# Fitting a helical minibinder to a histidine phosphatase family protein

A cysteine sits near the end of a largely hydrophobic helix in the target, a histidine phosphatase family protein from Enterobacterales. The binder is a 63-residue miniprotein. Every structure and every shift in binding described here comes from computation, and none has been checked by experiment.

Target sequence: MDKLEKINMEIILMRHGKPSFTGAPKVSSREMVDWTTQYDLSDTGSDMPPESSRVLARKAQVVISSPLLRALSSLKTLGCEPALIDEVFREADLPLHLIPGVRLSPFYWAGIFRLMWLCGMPCKVESLGMAKMRAARAAGILVNLAREYNGPVLLMGHGIMNRLIARELMLLGWKEHCRPGKGYWNAGTYQFP

Starting binder: MSDLFSSEDKKIFKKLLSRFFSFVKELISDDDEDLKEKLVKAFLDFAFDFLSNSDFFDDLFSL

The predicted pose of the binder on its target:
Amino acid sequence: MDKLEKINMEIILMRHGKPSFTGAPKVSSREMVDWTTQYDLSDTGSDMPPESSRVLARKAQVVISSPLLRALSSLKTLGCEPALIDEVFREADLPLHLIPGVRLSPFYWAGIFRLMWLCGMPCKVESLGMAKMRAARAAGILVNLAREYNGPVLLMGHGIMNRLIARELMLLGWKEHCRPGKGYWNAGTYQFP
Amino acid sequence: MSDLFSSEDKKIFKKLLSRFFSFVKELISDDDEDLKEKLVKAFLDFAFDFLSNSDFFDDLFSL
């Protein structure tokens, strides 16, 4: 048996760095429309990855990205060029709802709307069920790339979608080697025995 | 994953959310936005713990 031909297949799911857009510290639910638009137009500015993220990026045989600017700029900061950019890897849609009479941090609004989305409240954006199907397609692409390149595949993606993709990988028999941490630049690693 | 929350959990969450925002509007001064935010955080922590598994809790606030 040739040990060079038995490289463990590995998939690394990394979350982008901190976007530079700050905006108002508290907003109404109506103002969330403009706030999320500005957030999506933002790159990650001068936000720097921790060393652990740099190590993972250096070991990647192939790098894949969400098309969102915060993901692309994160790869630029890591000095990585994506071999594939695909809409399938974009963040799970966030439905926006009008809840009058309260001003909150935009991230607390995101939490409320995400819970509403997880609970299946009617919305005009991609549902949880549809996002799970997209995550299954994304996982299939990553598995095929891991087989093709015989080495670590790194996806620069997003918090919710990376979580959904990881669950699809585990349904396909992959094992979580390193659990993702919290916050920007976090990464989970998945290996096929 | 399609069973993250039961249909009963979803009904309870919708009711809690509606009553929570009614409570905040009635009892908390419009000028006390910091208290409103603390109450929203506590509500989200409580609702997520009540509704089930914490697989997504760390990512709940991510964008």
């Amino acid at each position: 048996m040739d040990k060079l031909e038995k490289i463990n297949m590995e998939i690394i799911l990394m979350r982008h760095g901190k976007p530079s857009f700050t905006g108002a510290p508290k907003v109404s639910s109506r103002e969330m429309v403009d706030w999320t638009t500005q957030y999506d137009l933002s790159d990650t500015g001068s936000d720097m990855p921790p060393e652990s993220s740099r190590v993972l990026a250096r070991k990647a045989q192939v790098v894949i990205s969400s098309p969102l600017l915060r993901a692309l700029s994160s790869l630029k900061t890591l000095g990585c060029e994506p071999a594939l950019i695909d809409e399938v890897f974009r963040e799970a849609d966030l439905p926006l709802h009008l809840i009058p009479g309260v001003r909150l941090s935009p991230f607390y609004w995101a939490g409320i709307f995400r819970l509403m989305w997880l609970c299946g409240m009617p919305c005009k954006v991609e549902s949880l069920g549809m996002a799970k199907m997209r995550a299954a397609r994304a996982a299939g692409i990553l598995v095929n790339l891991a087989r093709e390149y015989n080495g670590p595949v790194l996806l620069m993606g997003h918090g919710i979608m990376n979580r959904l993709i990881a669950r699809e990988l585990m349904l396909l028999g992959w094992k979580e080697h390193c659990r993702p941490g919290k916050g920007y630049w976090n990464a989970g690693t998945y290996q096929f025995p | 994953m399609s069973d993250l929350f039961s249909s009963e959990d979803k009904k309870i969450f919708k009711k809690l959310l509606s009553r929570f925002f009614s409570f905040v509007k009635e009892l908390i001064s419009d000028d006390d936005e910091d208290l409103k935010e603390k109450l929203v955080k506590a509500f989200l922590d409580f609702a997520f713990d009540f509704l089930s598994n914490s697989d997504f809790f760390d990512d709940l606030f991510s964008l």

The starting design has no reliably modelled position on the target. Each trial makes one or two replacements in the best design so far.

## The hydrophobic helix and a nearby loop

With F to V at position 13 and K to R at position 25, the binder is predicted to rank above the starting design. A defined complex emerges, in which V13 rests against the target's L115 and C119, and R25 against its loop residue G101. Valine offers a compact hydrophobic surface and arginine a long reach, but this trial cannot separate their contributions. Both are carried forward.

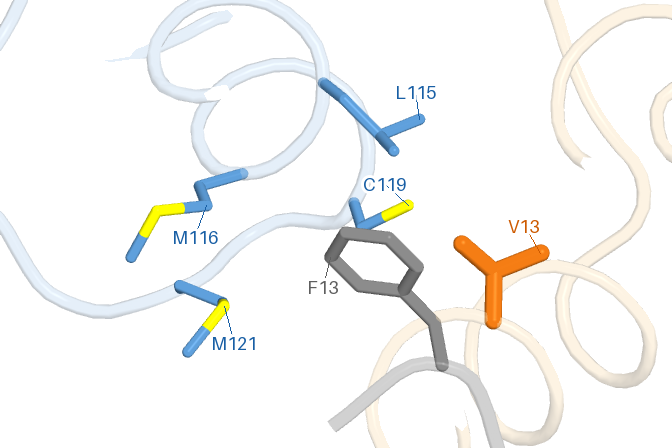
F to V at position 13 beside the target's L115, M116, C119 and M121, with the old side chain gray, the new one orange and target residues blue. Each close-up shows one of several predicted models, with close polar atoms joined by dashes; the discussion ignores those that don't recur across predictions.

The form with F to Y at position 48 and L to I at position 60 is expected to grip the target about as tightly as the best design so far. Y48 keeps the phenylalanine's contacts with the target's L115 and L118 and adds hydrogen bonds to the backbone of G111 and L115. Position 60, however, goes from lying against the target's R114 to only grazing A110 and G111. A gain and a loss may cancel, and the pair is not kept.

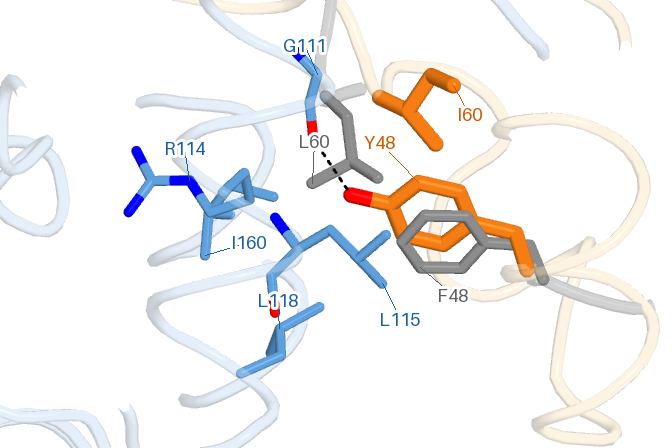
F to Y at position 48 and L to I at position 60, with the target's G111, R114, L115, L118 and I160.

If R to H at position 25 is introduced, the predicted verdict is weaker binding. Arginine lay against the target's G101, whereas with histidine no dependable complex is modelled. The shorter ring may fail to reach that loop, though one small contact is a thin explanation. R25 stays.

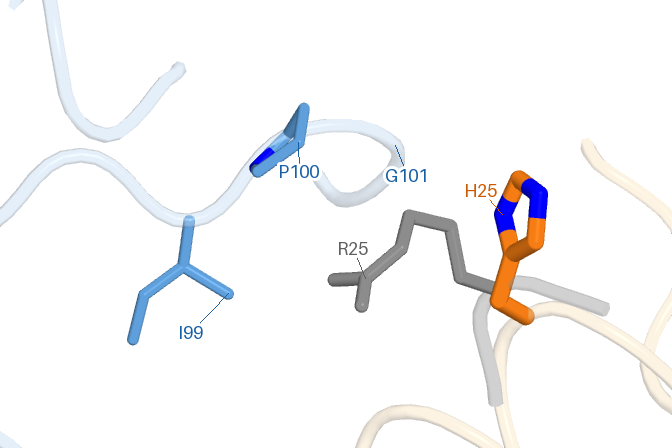
R to H at position 25, near the target's I99, P100 and G101.

Combining V to F at position 13 with S to R at position 54 is computed to reduce affinity greatly. V13 sat against the target's L115 and C119, while binder S54 had no lasting contact, and the variant has no settled pose. Crowding by the restored phenylalanine is plausible, but this pair alone cannot establish it. Neither is adopted.

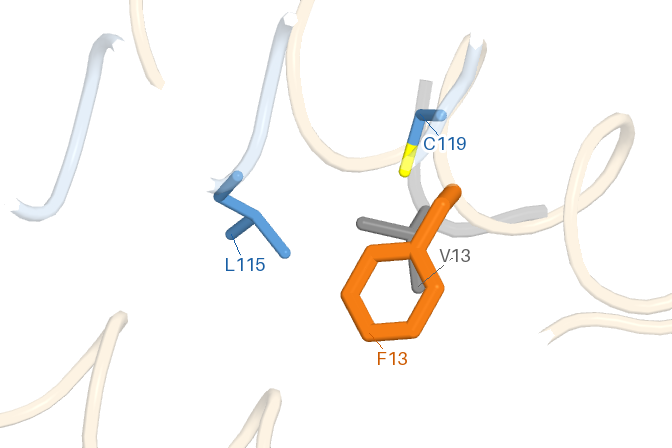
V to F at position 13, beside the target's L115 and C119.

## Basic residues around the helix

With K to D at position 41 and L to I at position 60, the binder likely ranks far above the best design so far. K41 lay against the target's Y108, whereas D41 forms a salt bridge with its K26, putting a negative charge where a positive one was. I60 now meets the target's G111 and L115 as well as R114.

Elsewhere, binder F5, L17 and F20 gain contacts with the target's C119, L115 and I112, respectively. Binder K14 loses its backbone hydrogen bond to C119 and its contact with M121, and F21 leaves I112. Isoleucine brought no net gain in its earlier pairing, which hints at the aspartate without isolating it. Both are carried forward.

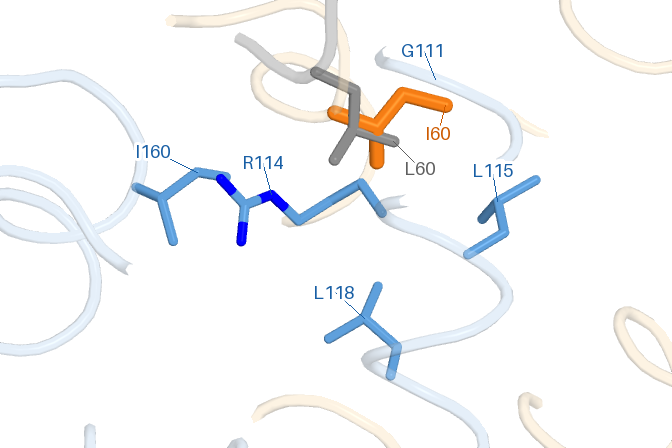
L to I at position 60, among the target's G111, R114, L115, L118 and I160.

The form with D to Y at position 59 is predicted to hold the target much more tightly. D59 touched the target's G159 and made a salt bridge with R163, while Y59 lies against I160 and R163. An aromatic ring can cover both a hydrophobic side chain and part of an arginine, which may be worth more than an exposed charge pair. The gain comes even though binder D3 loses a salt bridge to the target's K132, and binder D45 and F61 lose packing against Y108. Y59 joins the best design so far.

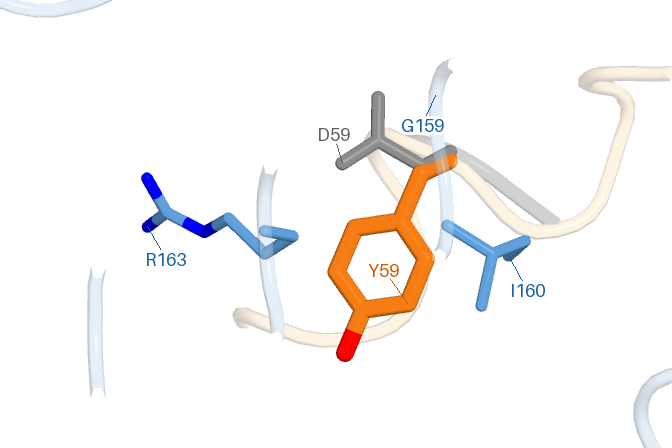
D to Y at position 59, with the target's G159, I160 and R163.

## The central interface and its edges

If L to K at position 17 and D to P at position 55 are introduced, the computed verdict is severe impairment. L17 nestled against the target's L115 and M116, binder D55 had no stable partner, and the variant cannot be placed with confidence. Lysine would put a charge on a hydrophobic patch, and proline could disturb the binder's third helix. Either might be responsible, and both are dropped.

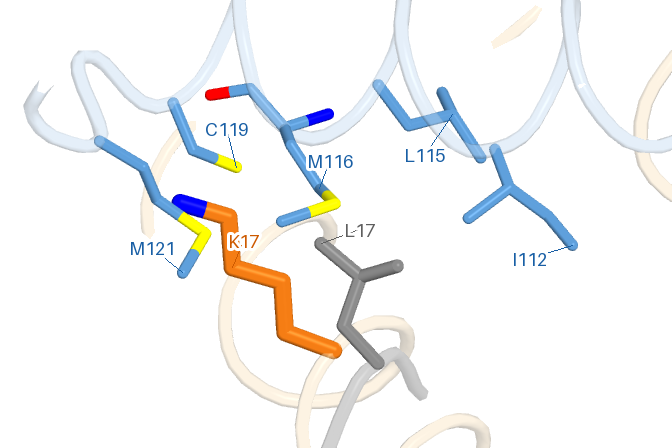
L to K at position 17, laid onto the earlier design's pose, near the target's I112, L115, M116, C119 and M121.

The variant with D to S at position 41 and L to A at position 44 is predicted to lose much of its affinity. D41 paired with the target's K26, and L44 reached L104, Y108 and I112. Serine lacks the charge and alanine the bulk for these roles, which may together explain why no reliable complex remains. D41 and L44 stay.

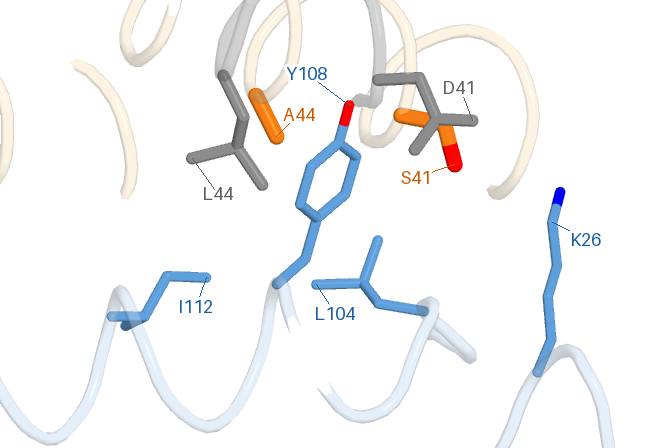
L to A at position 44 and D to S at position 41, with the target's K26, L104, Y108 and I112.

With D to E at position 9 and S to R at position 54, the binder likely ranks alongside the best design so far. Neither position holds a steady contact with the target, before or after. The pair is not kept, but its tolerance of R54 points toward F13 as the trouble in their earlier combination.

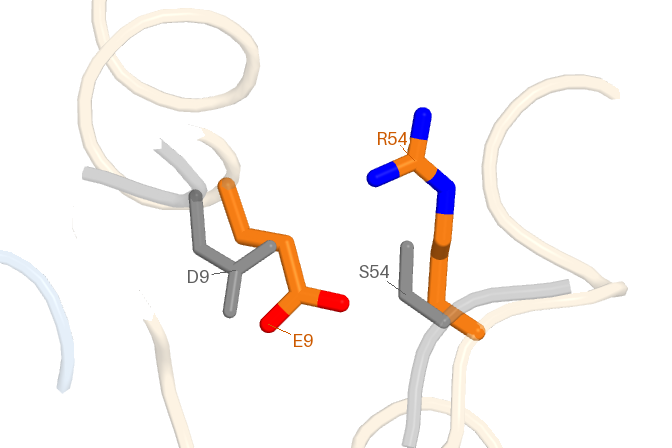
D to E at position 9 and S to R at position 54, with no target residue close enough to draw.

The form with D to Q at position 3 and V to R at position 13 is expected to grip far less tightly. D3 only brushed the target's R167, V13 sat against L115 and C119, and the variant has no well-defined pose. A long, charged arginine on that hydrophobic spot is the likelier cause, though it is not tested alone. Both are discarded.

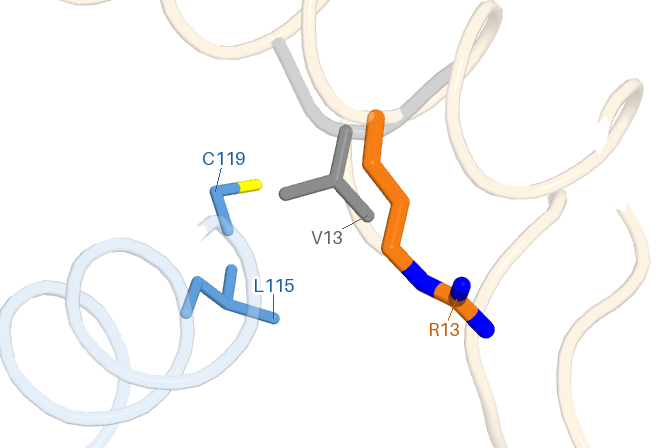
V to R at position 13, laid onto the earlier design's pose, beside the target's L115 and C119.

## The cysteine and the binder's tail

If K to R at position 10 and L to I at position 63 are introduced, the prediction is essentially no change in binding. R10 keeps the lysine's contact with the target's C119 and adds hydrogen bonds to the backbone of L118 and C119. I63, like leucine, lies against the target's W35, Y39, F107 and A110, and its backbone still hydrogen-bonds to H16 and Y39. Extra hydrogen bonds need not help, perhaps because they merely replace bonds to water. The pair is not carried forward.

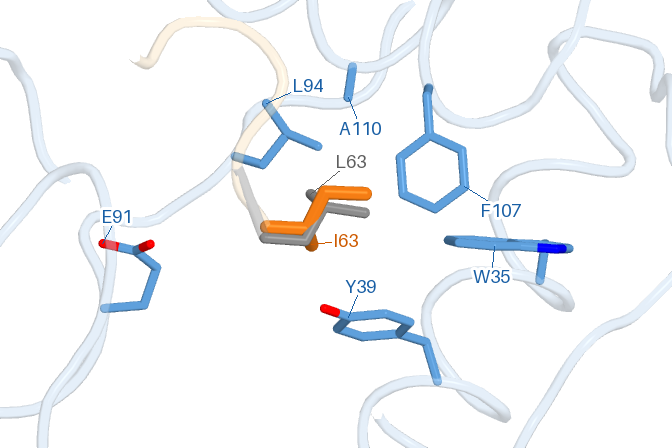
L to I at position 63, among the target's W35, Y39, E91, L94, F107 and A110.

Pairing K to E at position 10 with F to N at position 61 is modelled as strongly affinity-reducing. K10 touched the target's C119 and F61 covered its G111, but the variant finds no convincing pose. Glutamate may sit poorly by the backbone carbonyls at the helix end, and asparagine gives up a broad hydrophobic face. Their effects cannot be separated, and neither is kept.

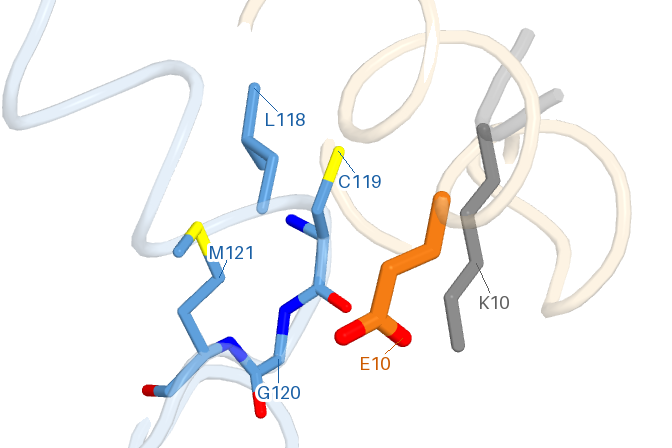
K to E at position 10, laid onto the earlier design's pose, near the target's L118, C119, G120 and M121.

## The binder's first helix

With V to F at position 13 alone, the binder is predicted to rank far below the best design so far. Phenylalanine touches the target's L115 and C119, just as valine does. However, binder F56 loses its contact with L115, while binder F61 gains one with Y108. The larger ring probably disrupts the surrounding packing, consistent with the poor showing of every bulky replacement here. V13 stays.

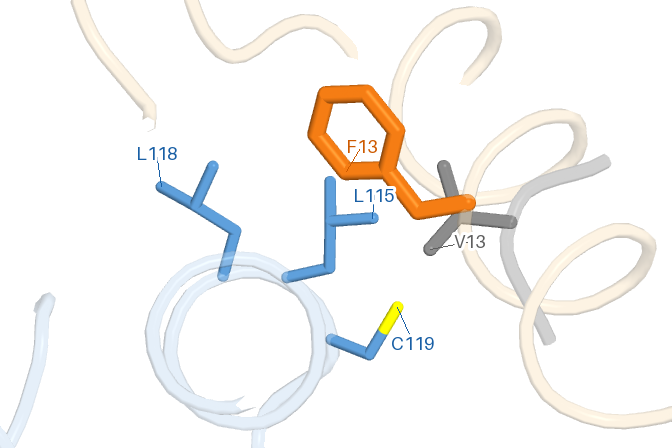
V to F at position 13, with the target's L115, L118 and C119.

The form with L to V at position 17 and F to L at position 56 is computed to grip much more weakly. V17 keeps the target's M116 but no longer reaches L115. L56 only skims L115, whereas F56 lay against both it and L118. Both smaller side chains withdraw from the same target leucine, suggesting that hydrophobicity is not enough without reach. The pair is set aside.

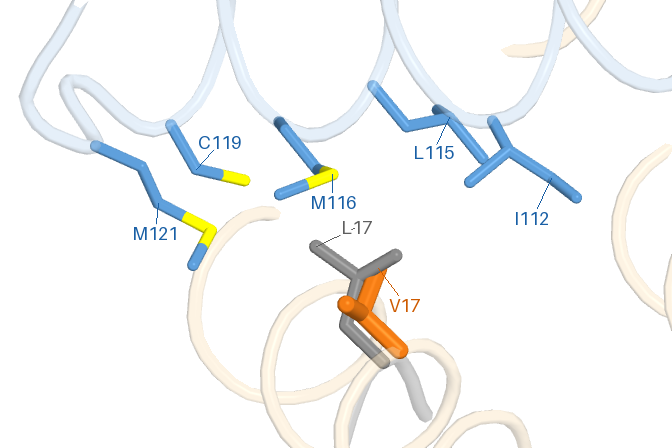
L to V at position 17, near the target's I112, L115, M116, C119 and M121.

If L to M at position 17 and V to F at position 24 are introduced, the expected verdict is a large loss of binding. L17 met the target's L115 and M116, V24 met its V102, and no trustworthy complex is modelled after the change. Methionine may fit less snugly, or phenylalanine may crowd the target's loop, but the contacts cannot tell which. Neither is retained.

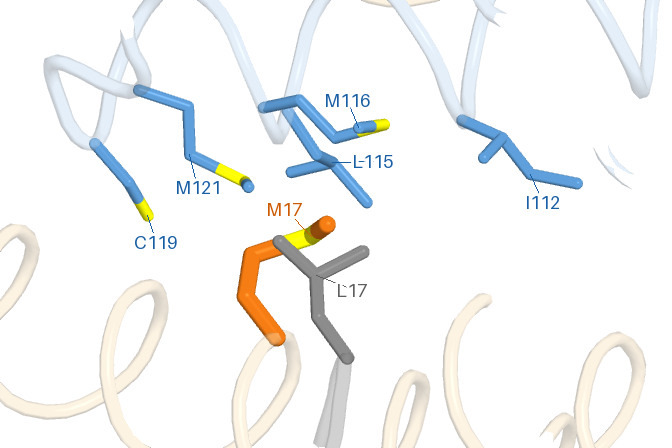
L to M at position 17, near the target's I112, L115, M116, C119 and M121.

## What this target wants from a binder

The best design overall carries V13, R25, D41, Y59 and I60. It has a confidently modelled interface and is predicted to bind far better than the start.

Final binder: MSDLFSSEDKKIVKKLLSRFFSFVRELISDDDEDLKEKLVDAFLDFAFDFLSNSDFFDYIFSL

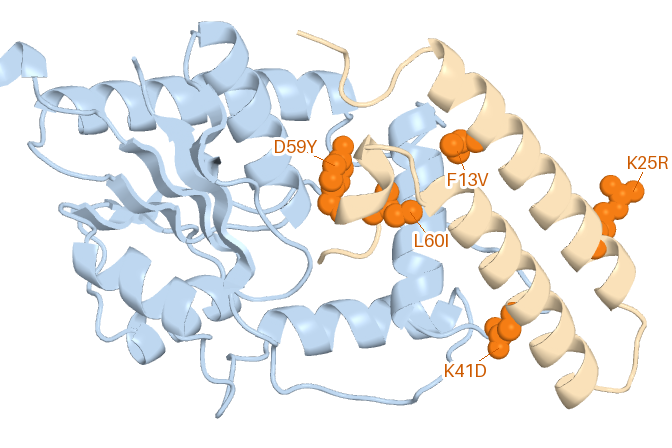
The whole final complex, with the target pale blue, the binder pale orange and side chains that differ from the start as orange spheres.

The predictions favor closely fitted hydrophobic side chains around the target's I112, L115, M116 and C119. That means a small valine at binder position 13, leucines at 17 and 44, and phenylalanine at 56, with I60 and F61 over the target's G111. Apart from position 13, these preferences rest on paired replacements. In the binder's tail, leucine or isoleucine at 63 suits the target's aromatic W35, Y39 and F107.

Around this core, the predictions favor tyrosine at binder position 59 against the target's I160 and R163, and probably aspartate at 41 opposite K26. They prefer arginine to histidine at 25 and accept lysine or arginine at 10. They argue against bulk at 13, charges on the hydrophobic patch, and trimming the side chains that reach L115. Extra hydrogen bonds and changes away from the interface bring no predicted gain in the combinations tried.